Shaping a nanobody against an RskA domain protein from Sphingomonas

The surface covered by this nanobody consisted of short stretches of strand, bearing mostly small or hydrophobic side chains, and neighboring loops rich in glycine, proline and threonine. It belonged to an anti-sigma K factor RskA C-terminal domain-containing protein from Sphingomonas sp., and the sequence used may represent a single domain. All structures described here were computed, and every effect on binding came from calculation rather than experiment.

Target sequence: MLVAALGTEKPVPAVFEPATGRLRLAGSPAVAAGRVAQLWVIGGDATPHALGLLGDGDNALVLTGVDAARLVAGATLAVSDEPPGGSPQSTPTGPVVATGALRAV

Starting nanobody sequence: QVQLQESGGGLVQSGGSLRLSCAASRNISEFSTIGWYRQAPGNQRELVASIIGGILPAYVDSVKGRFTISRDIAENTVYLQMNSLNPEDTAVYYCKGKRYGDDSTPDYWGKGTQVTVSS

Structure prediction before any mutation:
Amino acid sequence: MLVAALGTEKPVPAVFEPATGRLRLAGSPAVAAGRVAQLWVIGGDATPHALGLLGDGDNALVLTGVDAARLVAGATLAVSDEPPGGSPQSTPTGPVVATGALRAV
Amino acid sequence: QVQLQESGGGLVQSGGSLRLSCAASRNISEFSTIGWYRQAPGNQRELVASIIGGILPAYVDSVKGRFTISRDIAENTVYLQMNSLNPEDTAVYYCKGKRYGDDSTPDYWGKGTQVTVSS
């Protein structure tokens, strides 16, 4: 099990189960009206990799392959504020609004 | 037009330190990502460190714990503090920025500053 707390004032807990590839968030970090929250992972290549868009409330993602392999202890989860549909690029185009480092438990 | 200008390169002995600066002609808060790449002779240009989404520093594993990226908005400058340098860090270091926008927004590159680490 890997866990992160996304943000500081109202942290969103995230839990990743490596055996199943399930990533669960208890909520979603706030973004501006008309925008969407997008989840990224940053590891040892210092490059953000998109994991998916977040909806209001709790979120669940099933990660496979290289995406799941990037979620290791010490990797950082980040959420950016993006246009509807998410970043039009392979990297964030809006501000990062929440981050948290993954830790083993 | 956005211009990025690197400075602070030079010759340093192994184990030494350098601080690189990247001065931007426009407010650096306009960059969605800004950071440093390096290119050694015979190699491709590789990412070293960046600031993502205005707040998140990220490093490749080979420099973690030795290099620190930072920015000073008032000075419109991004810094790379490089400690515990070894000869494998010898390269031309380039500043790169991408402004907030879409696919048509260009990447901006500096002209590079040489870092040479002698044994």
């Amino acid at each position: 099990m890997l866990v992160a707390a996304l943000g500081t004032e109202k942290p969103v807990p995230a839990v990743f189960e490596p055996a199943t590839g399930r990533l669960r968030l208890a909520g979603s970090p706030a973004v501006a009206a008309g925008r969407v929250a997008q989840l990224w992972v940053i590891g040892g290549d210092a490059t953000p990799h998109a994991l998916g868009l977040l909806g209001d409330g709790d979120n669940a993602l099933v990660l496979t392959g290289v995406d799941a392999a990037r979620l290791v202890a010490g990797a950082t989860l980040a959420v950016s504020d993006e246009p509807p549909g998410g970043s039009p690029q392979s990297t964030p185009t809006g501000p990062v609004v929440a981050t948290g480092a993954l830790r083993a438990v | 037009q956005v211009q990025l200008q690197e400075s602070g390169g030079g010759l340093v002995q192994s184990g030494g330190s350098l601080r690189l600066s990247c001065a931007a002609s426009r407010n650096i808060s306009e960059f969605s990502t800004i950071g440093w790449y390096r290119q050694a002779p015979g190699n491709q240009r590789e990412l070293v460190a960046s600031i993502i989404g205005g707040i998140l520093p990220a490093y490749v594993d080979s420099v973690k714990g030795r290099f620190t990226i930072s920015r000073d908005i008032a000075e419109n400058t991004v810094y790379l503090q490089m400690n515990s340098l070894n000869p494998e860090d010898t390269a031309v270091y380039y500043c790169k920025g991408k402004r907030y926008g879409d696919d048509s927004t260009p990447d901006y590159w500096g002209k590079g500053t040489q870092v040479t680490v002698s044994s």

Residues are numbered sequentially along each chain, not by an antibody scheme. In the starting model, the binder's CDR2 residues I52, I55 and L56 lay against a patch that included target I42, P48, V96 and T99, while binder G53 formed a main-chain hydrogen bond with target V96. The framework met the target loop from G44 to A46, and CDR3 reached the loop from P88 to G94. Each step altered the best design so far, and every change named is in the binder.

The first step, S32→N in CDR1, likely favored complex formation. The serine had only grazed target P92 and T93, whereas the longer asparagine rested against T93. Binder I52 lost contact with target I42 and P92, and binder Y100 with target T93, but the better reach of a polar side chain toward this exposed loop may have outweighed those losses. N32 was carried forward.

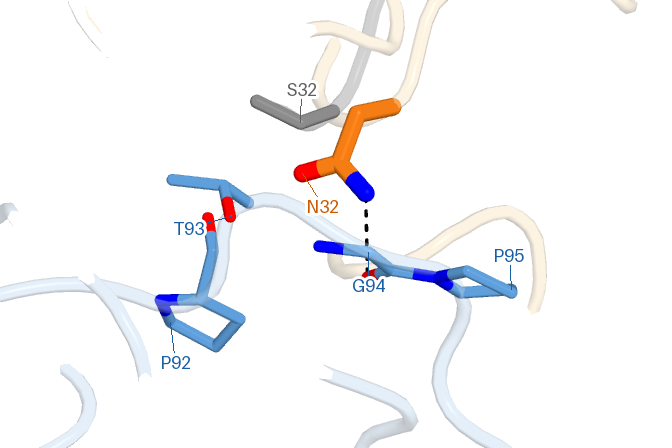
S32→N beside target P92 to P95, with the old side chain gray, the new one orange and the target's residues blue. Only one of the repeated predictions is pictured each time, with dashes for its possible hydrogen bonds; the description keeps to bonds found in a majority of the models.

Here is what T105→F and P106→Y, both in CDR3, did to the binder: they raised its predicted affinity. Neither original residue had kept steady contact with the target. F105 now laid its ring against target P88 and Q89, while Y106 made no lasting contact. Binder S104 also gained hydrogen bonds to target Q89, although binder D103 no longer leaned on it. An aromatic ring suits the flat face of a proline, but the changes came together and their shares could not be separated. Both were kept.

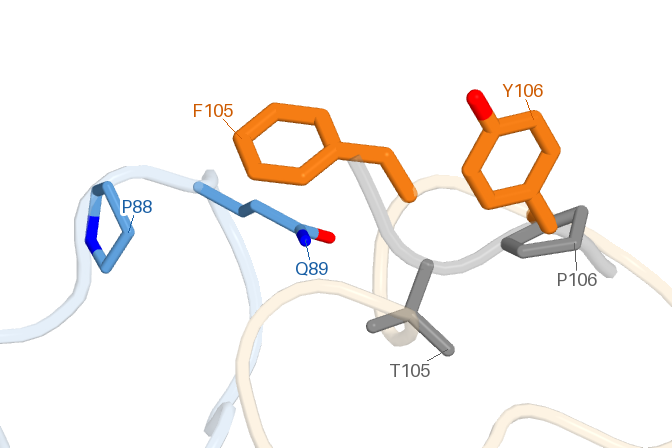
T105→F and P106→Y near target P88 and Q89, with the old binder laid onto the new pose.

G53→R in CDR2, with S104→T in CDR3, probably impaired binding severely. The arginine spread over target P92, T93, G94 and V96 and hydrogen-bonded to the backbone of T93 and G94, but the glycine's main-chain bond to V96 was gone. T104 merely brushed target Q89, to which the serine had been bonded. The arginine's added contacts evidently did not make up for what the pair cost, and the variant was dropped.

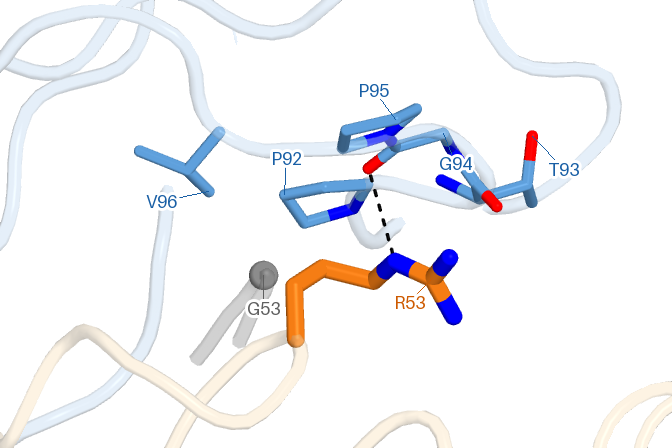
G53→R beside target P92 to V96.

The next step combined N32→T with S104→D. Of this variant and the best design so far, the latter was predicted to bind far better. The variant could not be placed reliably on the target, so only the old contacts offered clues. N32 had been hydrogen-bonded to the backbone of target P92, and S104 to target Q89. Threonine may have been too short to replace the amide, and aspartate may have brought an unwelcome charge to the loop.

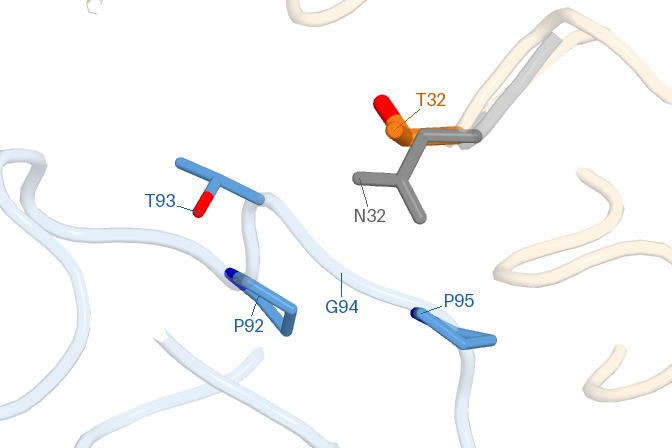
N32→T overlaid on the earlier pose, near target P92 to P95.

Where L56→F in CDR2 was made together with S104→D, predicted affinity fell steeply, and no dependable arrangement of the complex emerged. The leucine had nestled among target I42, T76 and T99, where a rigid ring might not fit. Because the aspartate again replaced a serine bonded to target Q89, this step alone could not assign the loss to either change.

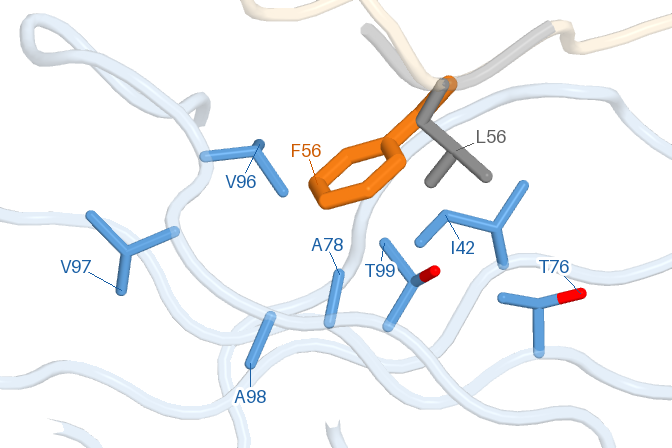
L56→F overlaid on the earlier pose, among target residues including I42, T76 and T99.

G53→D, made alone, likely disfavored complex formation strongly. The model no longer settled on a binding position. Glycine had brought the binder's main chain close enough to bond with that of target V96. A side chain there probably obstructed this approach, and a carboxylate would also be costly to bury beside the target's valine and proline.

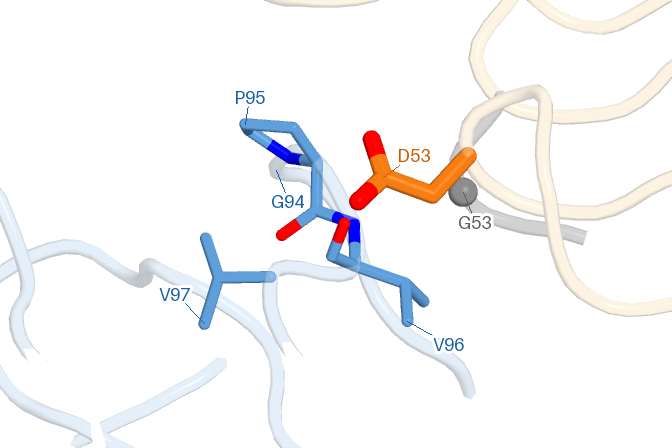
G53→D overlaid on the earlier pose, beside target G94 to V97.

Y59→W in CDR2 and F105→Y in CDR3 together lowered the computed affinity sharply and left the binder's placement uncertain. Y59 had only skimmed target G43, G44 and A46, while F105 had covered target P88 and Q89. Both replacements kept an aromatic ring but enlarged the side chain. Crowding was possible, though the old contacts did not explain so large a loss.

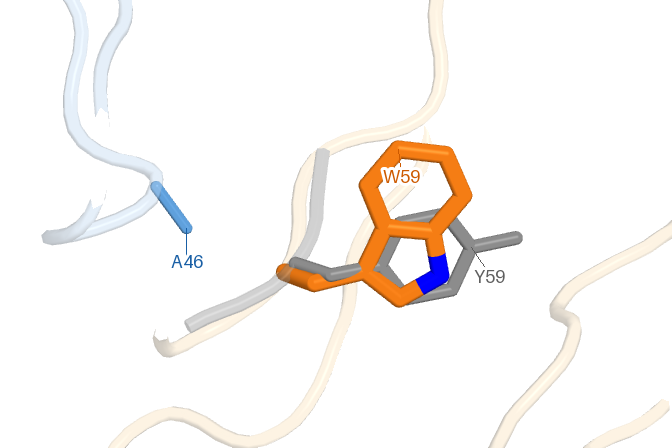
Y59→W overlaid on the earlier pose, near target A46.

Y100→D with S104→G, both in CDR3, probably did great harm to binding. No credible complex was obtained. The tyrosine had lain over target G94 and P95, a surface suited to a broad ring and offering no positive charge to an aspartate. Glycine at 104 removed the serine hydroxyl near target Q89 and may have loosened the binder's loop. Either change could have contributed.

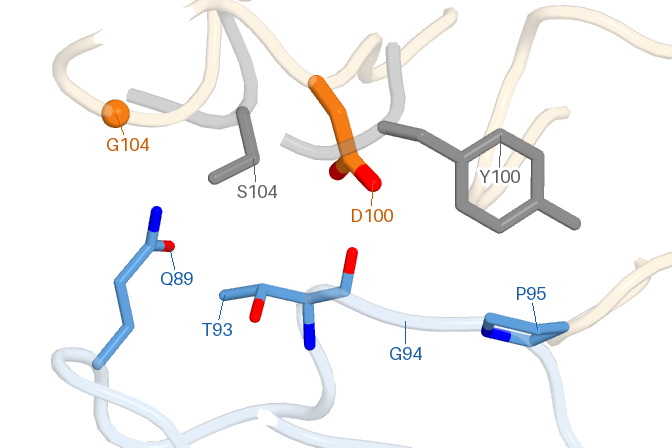
Y100→D and S104→G overlaid on the earlier pose, near target Q89 and T93 to P95.

When N32→S and S104→K were tried together, the better binder by a wide predicted margin was the best design so far. Back as serine, binder residue 32 lost the hydrogen bond to target P92 and the contact with T93, and only grazed P92. The lysine found no steady partner, so the bonds from position 104 to target Q89 vanished as well. The binder's hold on this loop thus appeared to loosen from both CDR1 and CDR3, even though binder I52 regained target P92.

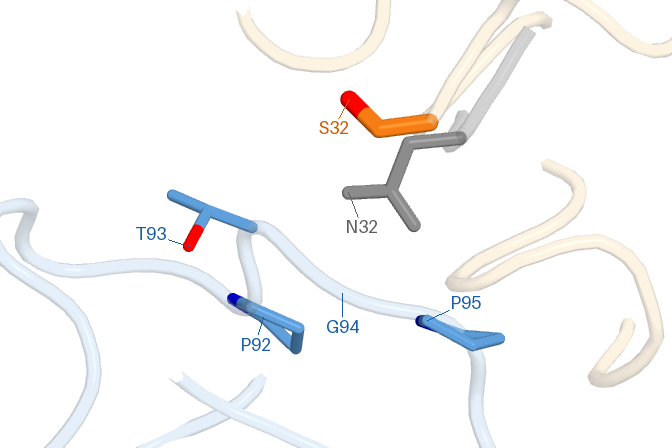
N32→S beside target P92 to P95.

Where F105→Y was made alone, the binder's modelled affinity slipped. The tyrosine still covered target P88 and Q89 and reached T93 too. However, binder S104 lost its hydrogen bonds to target Q89, and binder Y100 came away from target P95. Accommodating the added hydroxyl seemed to disturb the neighboring CDR3 contacts, and phenylalanine stayed.

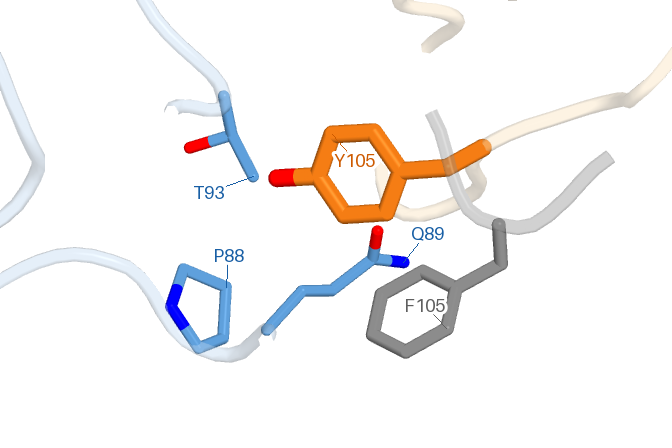
F105→Y beside target P88, Q89 and T93.

P57→D in CDR2, paired with F105→P, likely disfavored complex formation. Position 57 had no steady contact with the target in either form. Proline at 105 gave up the ring's contact with target P88 and Q89, and binder S104 lost hydrogen bonding to Q89 through its side chain. Binder L56 also traded target T76 for V96. The missing ring was a plausible cause, though it was not tested in isolation.

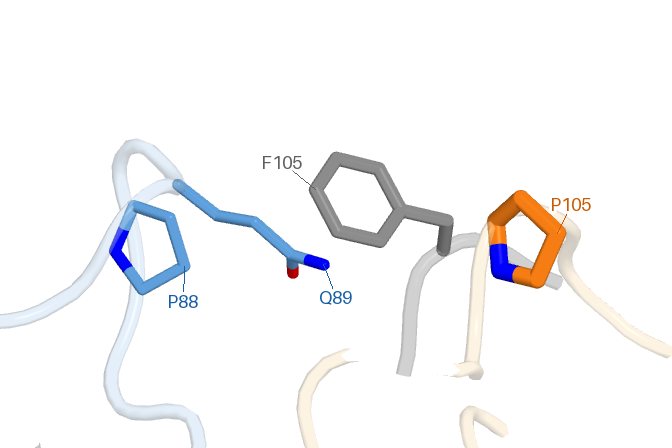
F105→P near target P88 and Q89.

Here is what P57→E and S104→K did: they raised the expected affinity. The direct contacts did not explain this, since E57 stayed clear of the target and K104 only brushed target Q89, giving up the serine's bonds. Instead the interface shifted. Binder N32 moved its hydrogen bond from the backbone of target P92 to that of T93, binder I52 gained target P92, and binder I55 gained target T99, while binder L56 left target T76 and binder Y100 left target G94. Removing the proline may have let CDR2 settle differently. Both changes were carried forward, and the tolerated lysine suggested that losing N32 had mattered in the earlier pairing with N32→S.

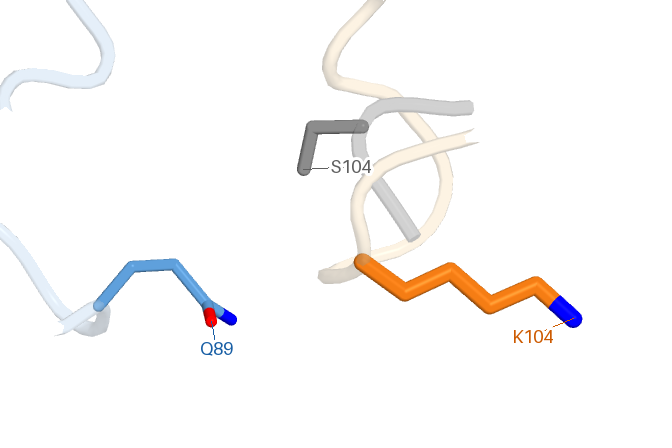
S104→K near target Q89, with the old binder laid onto the new pose.

L56→F, this time alone, probably impaired binding greatly. The leucine had by now been sitting among target I42, A78, V96 and T99, and with phenylalanine the binder found no reliable position. Since both side chains are hydrophobic, shape was the likelier problem: this patch on the strands appeared to accept a branched aliphatic group but not a larger, flat ring.

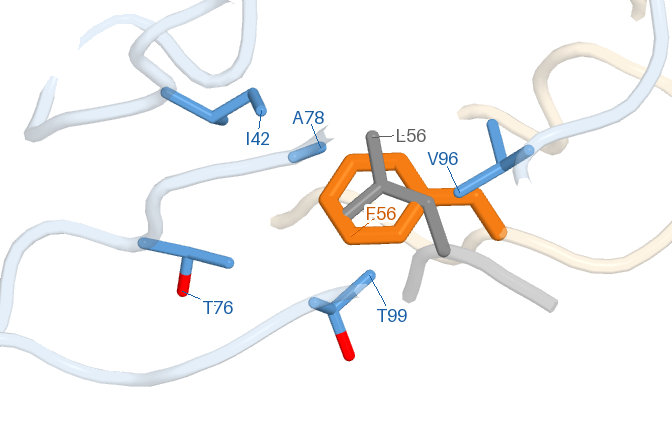
L56→F among target I42, T76, A78, V96 and T99.

Between the G53→L variant and the best design so far, the calculation strongly preferred the latter. No trustworthy complex was found to replace the one in which G53 bonded to the main chain of target V96. Positive, negative and now hydrophobic side chains had all fared badly here, the first alongside another change, which pointed to a need for glycine's small size or backbone freedom.

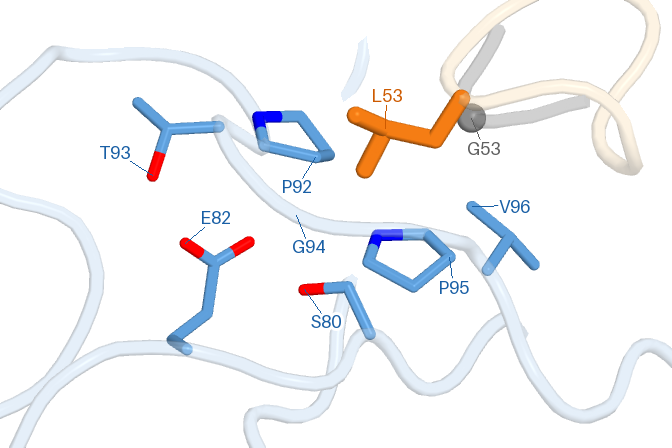
G53→L overlaid on the earlier pose, near target S80, E82 and P92 to V96.

Where L56→P and F105→W were combined, predicted affinity plunged and the binding position became indeterminate. Proline would cover less of the patch formed by target I42, A78, V96 and T99, and could distort CDR2. Tryptophan would need more room than phenylalanine had occupied against target Q89. The two effects could not be told apart.

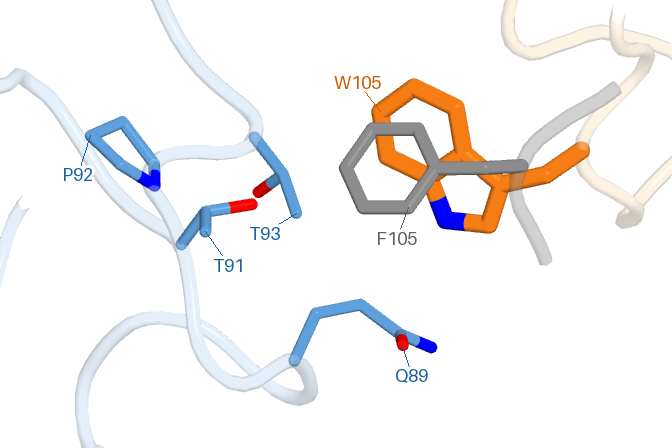
F105→W overlaid on the earlier pose, near target Q89 and T91 to T93.

L56→N with Y100→D likely disfavored complex formation heavily, and the model gave no convincing fit. Asparagine is close to leucine in size, but would put a polar amide against target I42, A78 and V96. Aspartate would remove the ring that had been resting on target Q89 and T93. Both changes exchanged a broad, water-excluding contact for a group that prefers solvent, which may account for the result.

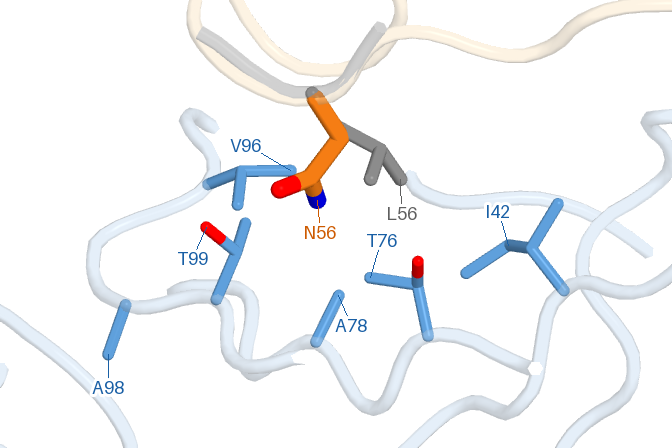
L56→N overlaid on the earlier pose, among target residues including I42, A78, V96 and T99.

E30→D in CDR1, together with F105→Y, lowered the predicted affinity. Neither acidic residue at 30 engaged the target steadily. The tyrosine kept contact with target Q89 and added hydrogen bonds to T91 and the backbone of P92, yet binder D103 lost its backbone bond to target Q89 and binder I55 lost target T99. As when tyrosine was tried alone, its new contacts seemed to come at the expense of existing ones.

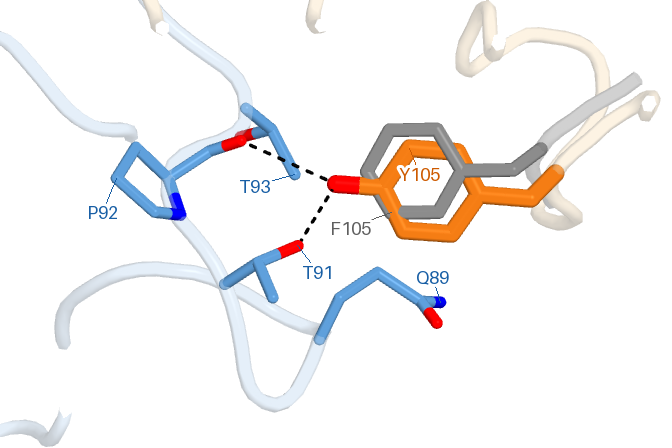
F105→Y beside target Q89 and T91 to T93.

I52→E and I55→E, both in CDR2, probably weakened binding drastically. The variant had no well-defined place on the target. I52 had lain against target P48 and P92, and I55 against target V96 and T99. These partners carry no charge to compensate a glutamate, so burying the carboxylates would presumably have been costly.

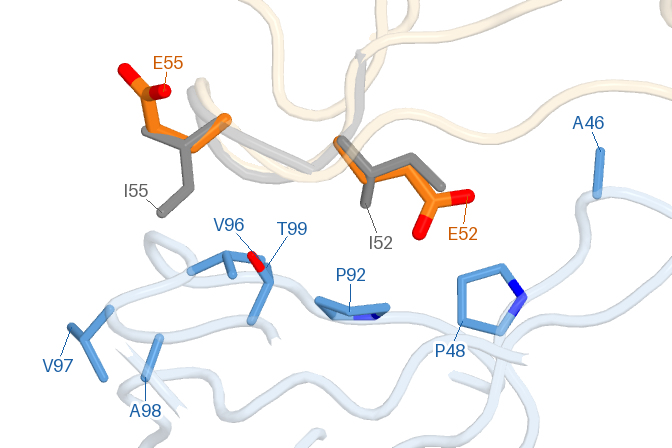
I52→E and I55→E overlaid on the earlier pose, near target residues including P48, P92, V96 and T99.

The best design overall was therefore the one reached with P57→E and S104→K, which also carried S32→N, T105→F and P106→Y. It was predicted to bind far better than the starting nanobody, and its interface was modelled with confidence.

Final nanobody sequence: QVQLQESGGGLVQSGGSLRLSCAASRNISEFNTIGWYRQAPGNQRELVASIIGGILEAYVDSVKGRFTISRDIAENTVYLQMNSLNPEDTAVYYCKGKRYGDDKFYDYWGKGTQVTVSS

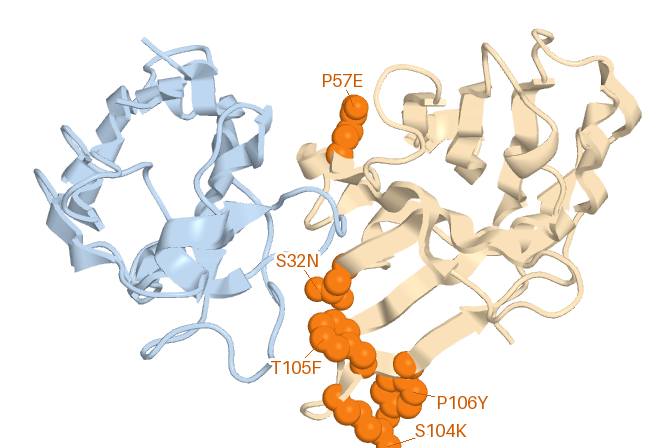
The final complex, with the target pale blue, the binder pale orange and the side chains that differ from the start shown as orange spheres.

For this target, the predictions favored an aliphatic CDR2 surface: binder I52 against target P48 and P92, I55 against target V96 and T99, and L56 against target I42, A78, V96 and T99. Within it they favored glycine at 53, bonded main chain to main chain with target V96. Along the target loop from Q89 to T93, they favored asparagine at binder position 32 to bond with the backbone, tyrosine at 100 and phenylalanine at 105, with the backbone of binder D103 bonded to target Q89. Binder L47, A58 and D61 held the other edge at target G44 and A46, but were never varied. E57, K104 and Y106 made little or no direct contact, and each helped, if at all, as part of a pair.

The predictions argued against a side chain at binder position 53, a ring at 56 and tyrosine at 105. Less certainly, because the changes came in pairs, they also argued against acidic residues at 52, 55, 100 or 104, shorter side chains at 32, asparagine or proline at 56, tryptophan at 59, and proline or tryptophan at 105. They favored a close fit that preserved the backbone hydrogen bonds over added contacts that displaced them.